# Side-chain swaps in an antibody against ribosomal protein bS6

The site on bS6, a small ribosomal subunit protein from Alphaproteobacteria, presents mixed chemistry. Its strands expose aliphatic and aromatic side chains alongside arginines, while a short helix is rich in aspartate. An antibody Fv has to cover the nonpolar surface while accommodating charges of both signs.

Target sequence: MALYEHVFLARQDIAPQQVDELLKTYKNVIESHGGKVERTENWGLRSLAYRIRKNRKAHYVLINIDAPAAAIAEMERQMRINEDILRYITIRVEKHEKEQSAMLSRPDRDDFPGKDEERPRPSRRQYEDVVEGGVE

Starting Fv: VH: EVQLVESGGGLVQPGGSLRLSCAASGFTFAIHNMNWVRQAPGKGLEWVGQILNALYDYTTHYAESVKGRFTISRDDSKNSLYLQMNSLKTEDTAVYYCAREALFIAGSLAYWGQGTTVTVSS VL: DIVMTQTPLSLSVTPGQPASISCKSSQSLLGDDGKEKLNWVLQKPGQSPQRLIYEASKRASGVPDRFSGSGSGTDFTLKISRVEAEDVGVYYCMQSLETITFGQGTKLEIK

The predicted pose of the binder on its target:
């Protein structure tokens, strides 16, 4: 058992509901292999630093995982063959942020530029799966 | 909160080597692109180089003035950025800043460290 | 390499008066995503640089609304509507289209 931070990028032209389905799939892979998904954070459709497989943007998803290495290996194996997944990275960490990822607990407005015209609400600590307005 | 702390600066003779470190905290380091920027005494800012994150295969780019002498690396498991400087010249004397790009705005240097001073003199 | 040219290089302003800094690039900074890859950075005396403006006209978090950026292509402007004492420092324009290049800097002083 070890702690991991995992980020995956999904291709830009899938619907937010399909991103939710990807999340469910990979959560199930982790849990069926003796692990636990502590938290998921959907950062939405965001610009890439350079194009990946002709995508200018990607859906960014963070997953905090507590699992055996075998669970990580199986999740990554499935991601490698999934055409909706552009890229991923998994980093072994010593500690998860138990409240919220650093980016969500103190989001820089610049790192999350206006998902809409509204100002973001003052942050309350929210550690649930977040469904963006266009996702459902 | 985002913090970037540079270290490893000091006095070194021309032709010598020095390795700078930047310790990062308060964000998911592994998915951010990182840069080194320097400032010679009394002069303006000069970009030194960049290293992209693992999603982009750790690709590096360097200013022409340092190409072949400086190497940027990172260790995502330690949240650390490094600058290996070889064949140092007096012109390399500067404060060296670690800077993080905005996550979704490539090349925009959203956060800066406090800097570490490198002096190259006989 | 993209060359960034700032004018003026030095500016002395009475508090409460406006200031304007011009930045020209040797080629267009319009990215293929439709966004201008132009940033403005401020370095206050004795401090590290801080980002003020990104994408030519968007203010970074915590930057007062008296700062505004404008322009497109090769010609960009930073304006301060009413200069305050805390605005003293050196202002740099910075392109991020191809690697990163800074302008020479514009030193802003209070009269």
């Amino acid at each position: 058992m070890a702690l991991y931070e995992h980020v995956f990028l999904a291709r830009q032209d899938i619907a937010p509901q399909q991103v939710d389905e990807l999340l469910k799939t990979y959560k199930n892979v982790i849990e069926s292999h003796g692990g636990k998904v502590e938290r998921t954070e959907n950062w939405g459709l965001r610009s890439l630093a350079y194009r990946i497989r002709k995508n200018r943007k990607a859906h960014y998803v963070l997953i905090n995982i507590d699992a055996p290495a075998a669970a990580i290996a199986e999740m990554e194996r499935q991601m490698r063959i999934n055409e909706d997944i552009l890229r991923y990275i998994t980093i072994r960490v010593e500690k998860h942020e138990k409240e919220q990822s650093a980016m969500l607990s103190r989001p820089d407005r610049d790192d999350f530029p206006g998902k809409d015209e509204e100002r973001p609400r003052p942050s309350r600590r929210q550690y649930e799966d977040v469904v963006e307005g266009g996702v459902e | 909160e985002v913090q970037l702390v540079e270290s490893g600066g000091g006095l070194v003779q021309p032709g010598g080597s020095l390795r700078l470190s930047c310790a990062a905290s308060g964000f998911t380091f592994a998915i951010h692109n990182m840069n080194w920027v320097r400032q010679a005494p009394g002069k303006g800012l000069e970009w030194v180089g960049q290293i992209l994150n693992a999603l982009y295969d750790y690709t590096t780019h360097y200013a022409e003035s340092v190409k072949g002498r400086f190497t940027i690396s990172r260790d995502d498991s330690k949240n650390s950025l490094y600058l290996q400087m070889n064949s140092l010249k007096t012109e390399d004397t500067a404060v060296y800043y670690c800077a993080r790009e905005a996550l979704f705005i490539a090349g925009s240097l959203a956060y800066w460290g406090q800097g570490t001073t490198v002096t190259v003199s006989s | 390499d993209i060359v960034m040219t700032q004018t003026p290089l030095s500016l002395s302003v009475t508090p409460g008066q406006p200031a304007s800094i011009s930045c020209k690039s040797s080629q267009s900074l319009l990215g293929d995503d439709g966004k201008e890859k132009l940033n403005w950075v401020l370095q206050k005396p004795g401090q590290s640089p801080q980002r003020l403006i990104y994408e030519a006209s968007k203010r970074a978090s915590g930057v007062p609304d008296r700062f505004s950026g404008s322009g497109s292509g090769t010609d960009f402007t930073l304006k301060i509507s009413r200069v305050e004492a805390e605005d003293v420092g050196v202002y740099y324009c910075m392109q991020s289209l191809e690697t990163i290049t800074f302008g020479q800097g514009t030193k802003l002083e209070i009269k």

All structures and binding changes here come from a computational model of the interface, and none is measured. Antibody residues carry VH or VL, residues without a prefix belong to the target, and numbering is sequential along each chain. Each trial makes one swap in the parent sequence, meaning the best design up to that point.

## 1. VH F104K

The swap VH F104K, in CDR-H3, is predicted to reduce affinity. The phenylalanine rests against target W43, R46, Y60, D111 and F112. Lysine hydrogen-bonds to D111, but it loses the aromatic partners W43 and Y60 and brings a positive charge close to R46. The antibody also shifts, pulling VH I31 away from V7 and W43, while VL D32 gains a salt bridge to R56. Lost packing and charge repulsion probably outweigh the new polar bonds, and the phenylalanine stays.

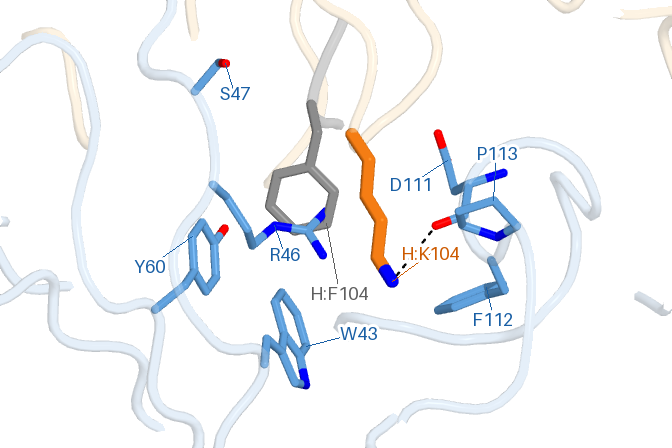
VH F104K near target W43, R46, Y60, D111 and F112, with the old side chain in gray, the new one in orange and target residues in blue. These views use one predicted model apiece and draw its polar contacts as dashes; only those that persist from model to model count as bonds in the text.

## 2. VH A54K

As a variant of the parent sequence, VH A54K is predicted to be a stronger binder. Alanine and lysine at this CDR-H2 position both touch I89 on a target strand. Elsewhere, a change in pose lets the backbone of VH G26 hydrogen-bond to R106 and separates VH F104 from D111. Lysine's longer hydrocarbon stem may cover I89 better, though the contacts do not settle the cause. The swap is carried forward.

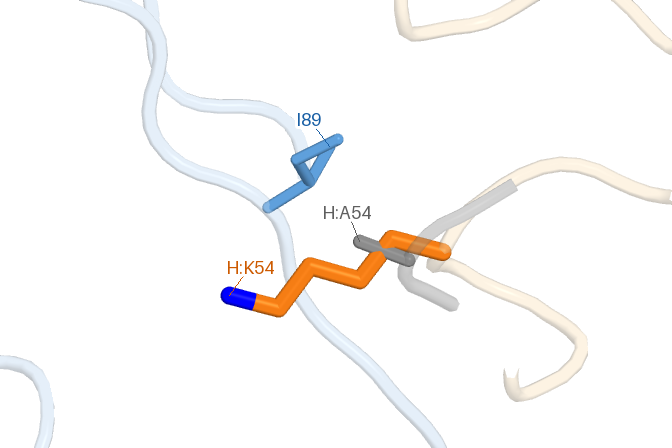
VH A54K beside target I89.

## 3. VH T28M

For the antibody in complex with bS6, VH T28M is modelled as an affinity-enhancing change. Threonine in CDR-H1 touches the target's loop residue M103, whereas methionine lies against E5 and V7 on a strand. VH F104 regains D111, and the bond from VH G26 to R106 disappears. The longer, flexible side chain plausibly helps by reaching the strand surface. This swap joins VH A54K in the parent sequence.

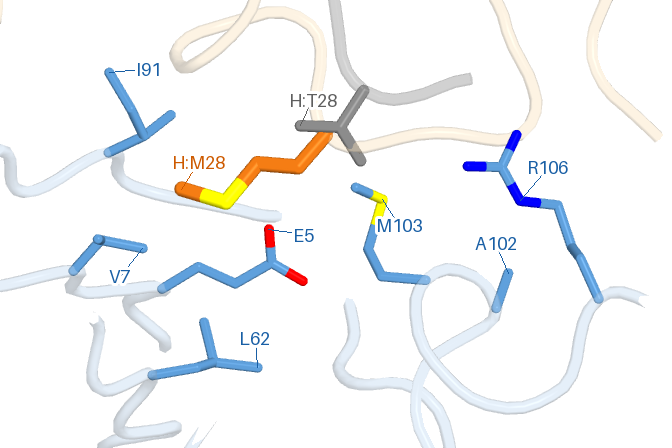
VH T28M with target E5, V7, M103 and R106.

## 4. VL L30I

VL L30I has a predicted classification of affinity-neutral. Neither isomer makes a lasting contact with the target from this CDR-L1 position, so moving the side-chain branch probably has little to act on. Leucine is retained.

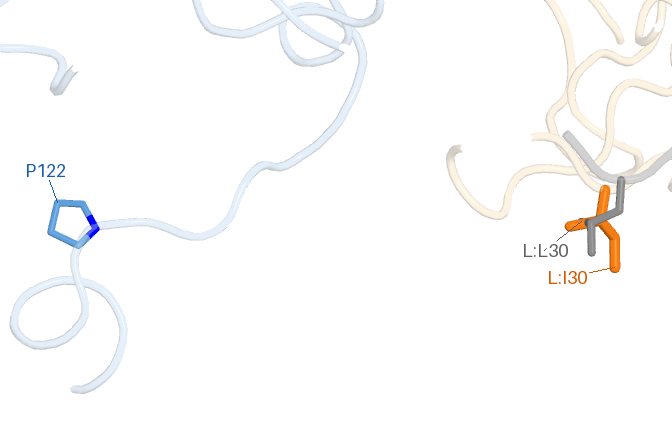
VL L30I shown with target P122.

## 5. VL S57K

Compared with the parent sequence, the VL S57K variant is expected to bind about equally well. Neither serine nor lysine engages the target consistently from this spot in CDR-L2. An altered pose brings VH Y56 against L48 without evident benefit, and the swap is not kept.

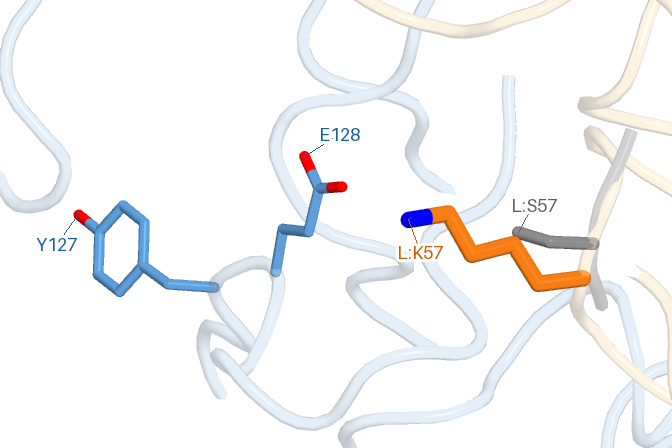
VL S57K shown with target Y127 and E128.

## 6. VH F104R

In the modelled complex, VH F104R is a strongly affinity-reducing change. Arginine keeps the phenylalanine's contact with F112 and picks up D110, but gives up R46, Y60 and D111. In the shifted pose, VH D76 meets I91 and VL D32 pairs with R56, which is not enough to compensate.

Both cationic replacements lose Y60 and fare worse. This suggests that the patch, aromatic and already holding an arginine, prefers a neutral ring. The parent sequence keeps VH F104.

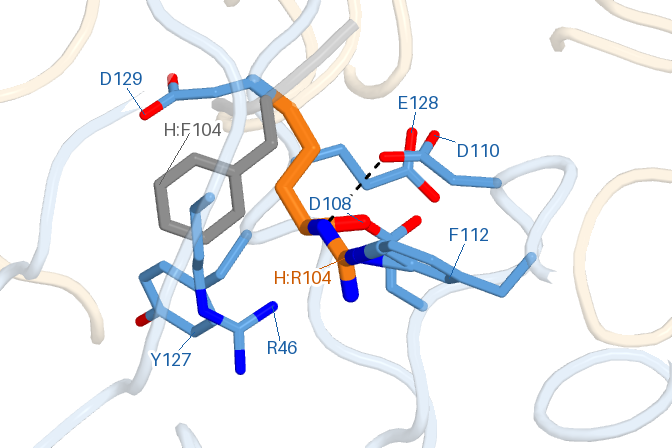
VH F104R with target R46, D108, D110 and F112.

## 7. VH L55F

The computed classification for VH L55F is affinity-enhancing. Leucine in CDR-H2 sits against the strand residues L9, R87, Y88 and I89, and its backbone hydrogen-bonds to R87. Phenylalanine preserves all of this and extends to V7. The larger ring appears to fill more of the nonpolar surface without disturbing the backbone bond, and it enters the parent sequence.

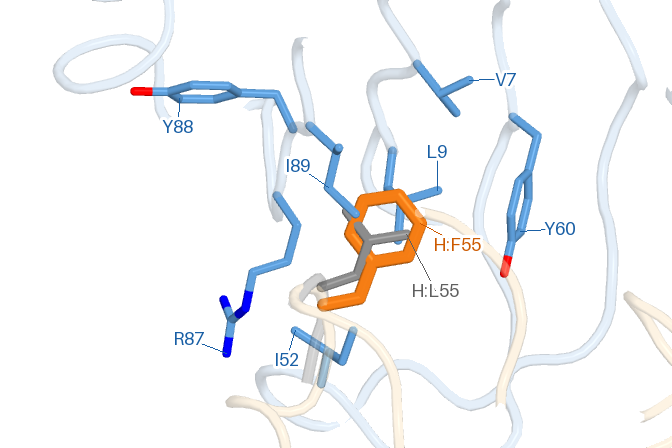
VH L55F among target V7, L9, R87, Y88 and I89.

## 8. VH Y56R

As a variant of the parent sequence, VH Y56R is a weaker binder by prediction. The CDR-H2 tyrosine lies along a target loop, touching A49, Y50 and I52 and hydrogen-bonding to the A49 backbone. Arginine keeps only the packing against Y50 and bonds to the R51 backbone instead. Although VH Q50 and VH A106 gain contacts with Y50, tyrosine's broad ring and hydroxyl seem to fit the loop better. The swap is dropped.

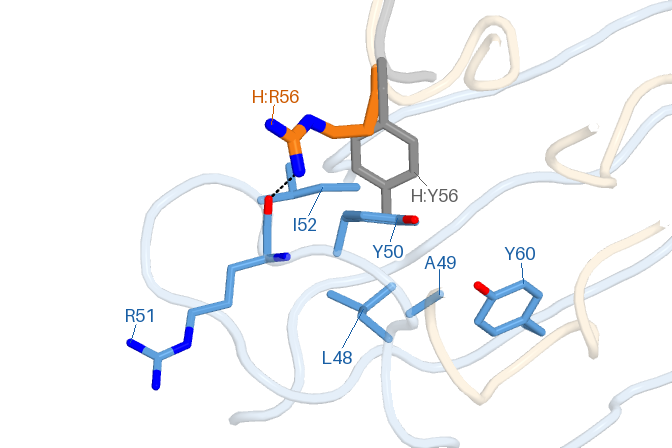
VH Y56R beside target A49, Y50, R51 and I52.

## 9. VL S61M

For the bound antibody, VL S61M is computed to be an affinity-neutral change. The CDR-L2 serine hydrogen-bonds to R109 in the target helix and, through its backbone, to D110. Methionine keeps the backbone bond and trades the R109 bond for packing against D108. The exchange may roughly balance, and serine remains.

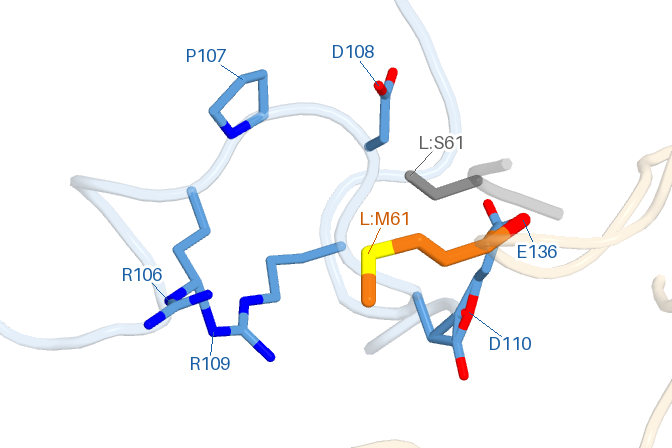
VL S61M with target D108, R109 and D110.

## 10. VH M28L

VH M28L is classed as affinity-neutral in the prediction. Leucine keeps methionine's contact with E5 but touches M103 in place of V7, while VH L103 gains F112. Both side chains reach E5, which threonine does not, so nonpolar reach may matter more here than contact with V7 itself. Methionine stays in the parent sequence.

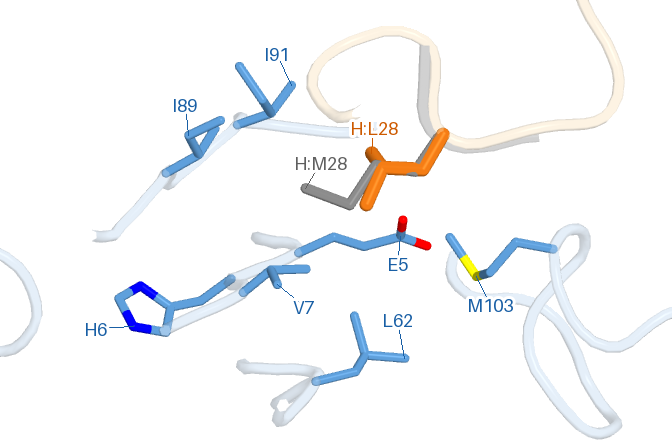
VH M28L with target E5, V7 and M103.

## 11. VH L103T

The VH L103T variant is predicted to bind about as well as the parent sequence. Leucine in CDR-H3 leans on target M103 and bonds to D111 through its backbone. Threonine retains that bond, loses M103 and adds a side-chain hydrogen bond to D111, while VH Y111 gains one to the D108 backbone. The polar gains may offset the lost packing, and the swap is not adopted.

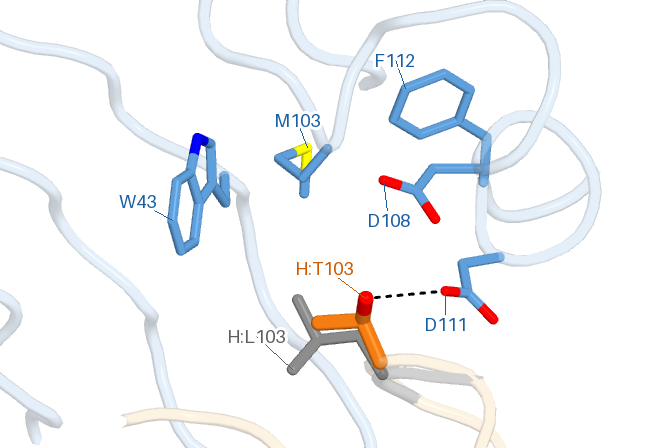
VH L103T with target M103, D108 and D111.

## 12. VL L30E

In the complex with bS6, VL L30E is expected to be an affinity-neutral change. Glutamate, like leucine, finds no stable partner on the target, and the pose holds. Together with the isoleucine result, this suggests a position outside the working interface. The parent sequence is unchanged.

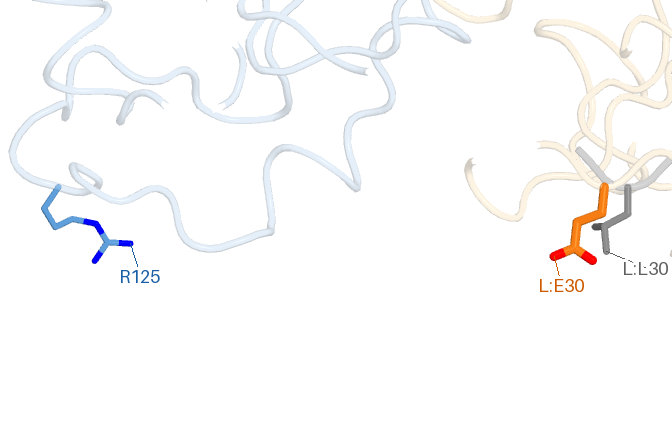
VL L30E shown with target R125.

## 13. VH A102N

The model classifies VH A102N as affinity-neutral. Alanine in CDR-H3 only grazes D111, whereas asparagine hydrogen-bonds to it. Polar groups must shed water to pair with each other, which may cancel the value of the new bond. Alanine is kept.

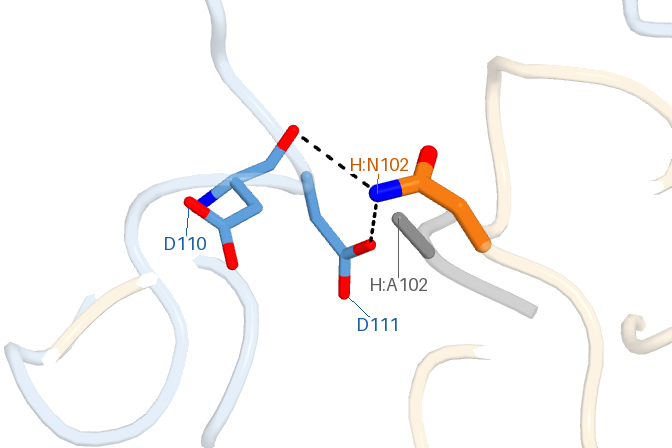
VH A102N beside target D110 and D111.

## 14. VL S61A

Relative to the parent sequence, VL S61A is modelled as an equally effective binder. Removing the hydroxyl removes the hydrogen bond to R109, while the backbone bond to D110 survives. Since alanine and methionine both forgo R109 at no clear cost, that bond probably contributes little. Serine stays.

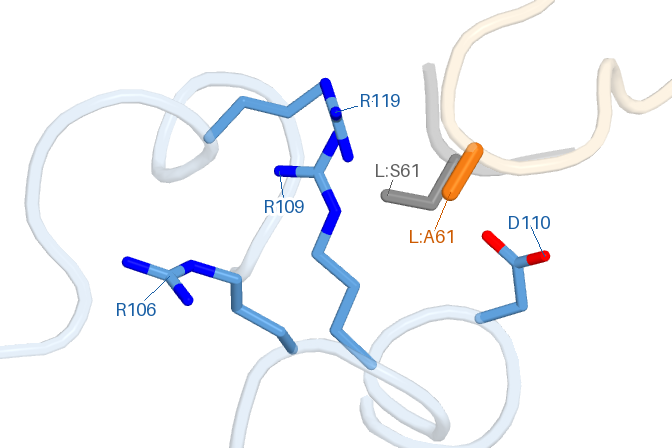
VL S61A with target R109 and D110.

## 15. VH G26A

For the antibody on its target, VH G26A is predicted to be an affinity-neutral change. Glycine in CDR-H1 merely brushes target A102, and alanine has no persistent contact in the adjusted pose. So marginal a contact is presumably cheap to lose. The swap is not carried forward.

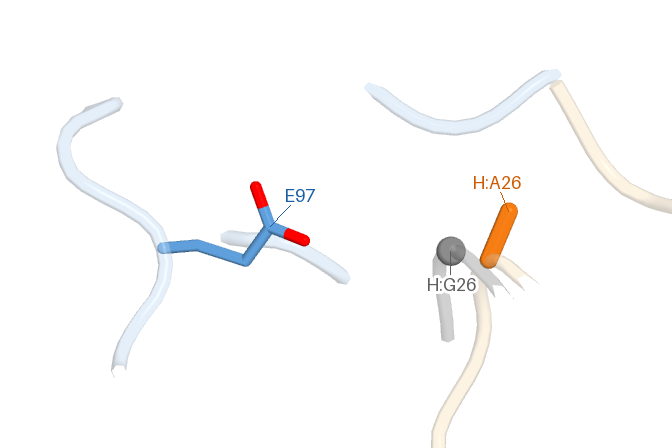
VH G26A shown with target E97.

## The resulting design

The best design overall combines VH T28M, VH A54K and VH L55F. It is predicted to bind far better than the starting Fv, and its interface is modelled with confidence.

Final Fv: VH: EVQLVESGGGLVQPGGSLRLSCAASGFMFAIHNMNWVRQAPGKGLEWVGQILNKFYDYTTHYAESVKGRFTISRDDSKNSLYLQMNSLKTEDTAVYYCAREALFIAGSLAYWGQGTTVTVSS VL: DIVMTQTPLSLSVTPGQPASISCKSSQSLLGDDGKEKLNWVLQKPGQSPQRLIYEASKRASGVPDRFSGSGSGTDFTLKISRVEAEDVGVYYCMQSLETITFGQGTKLEIK

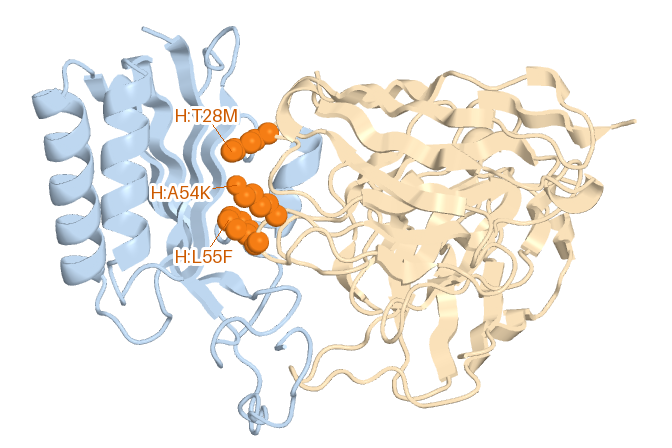
The whole final complex, with the target in pale blue, the antibody in pale orange and the side chains that differ from the start as orange spheres.

## What bS6 wants from a binder

On the target's strands, the predictions favor side chains with more hydrocarbon surface. VH 55 does better with phenylalanine than leucine, covering V7, L9 and R87 through I89. VH 28 suits methionine or leucine, both of which reach E5. VH 54, beside I89, does better with lysine than alanine, for less certain reasons.

The predictions also favor keeping aromatic rings at VH F104, against R46, Y60 and F112, and at VH Y56, along the loop from A49 to I52. Positively charged replacements for these rings are the swaps to avoid, above all arginine at VH 104.

At the acidic helix, the final model has salt bridges from VH R100 to D108 and from VL R51 to D110, though no trial tests them. VH 103 and VL 61 bond to this helix through their backbones and tolerate the side chains tried. Extra hydrogen bonds to D111 bring no clear predicted gain, and neither do the swaps at the peripheral positions VH 26, VL 30 and VL 57.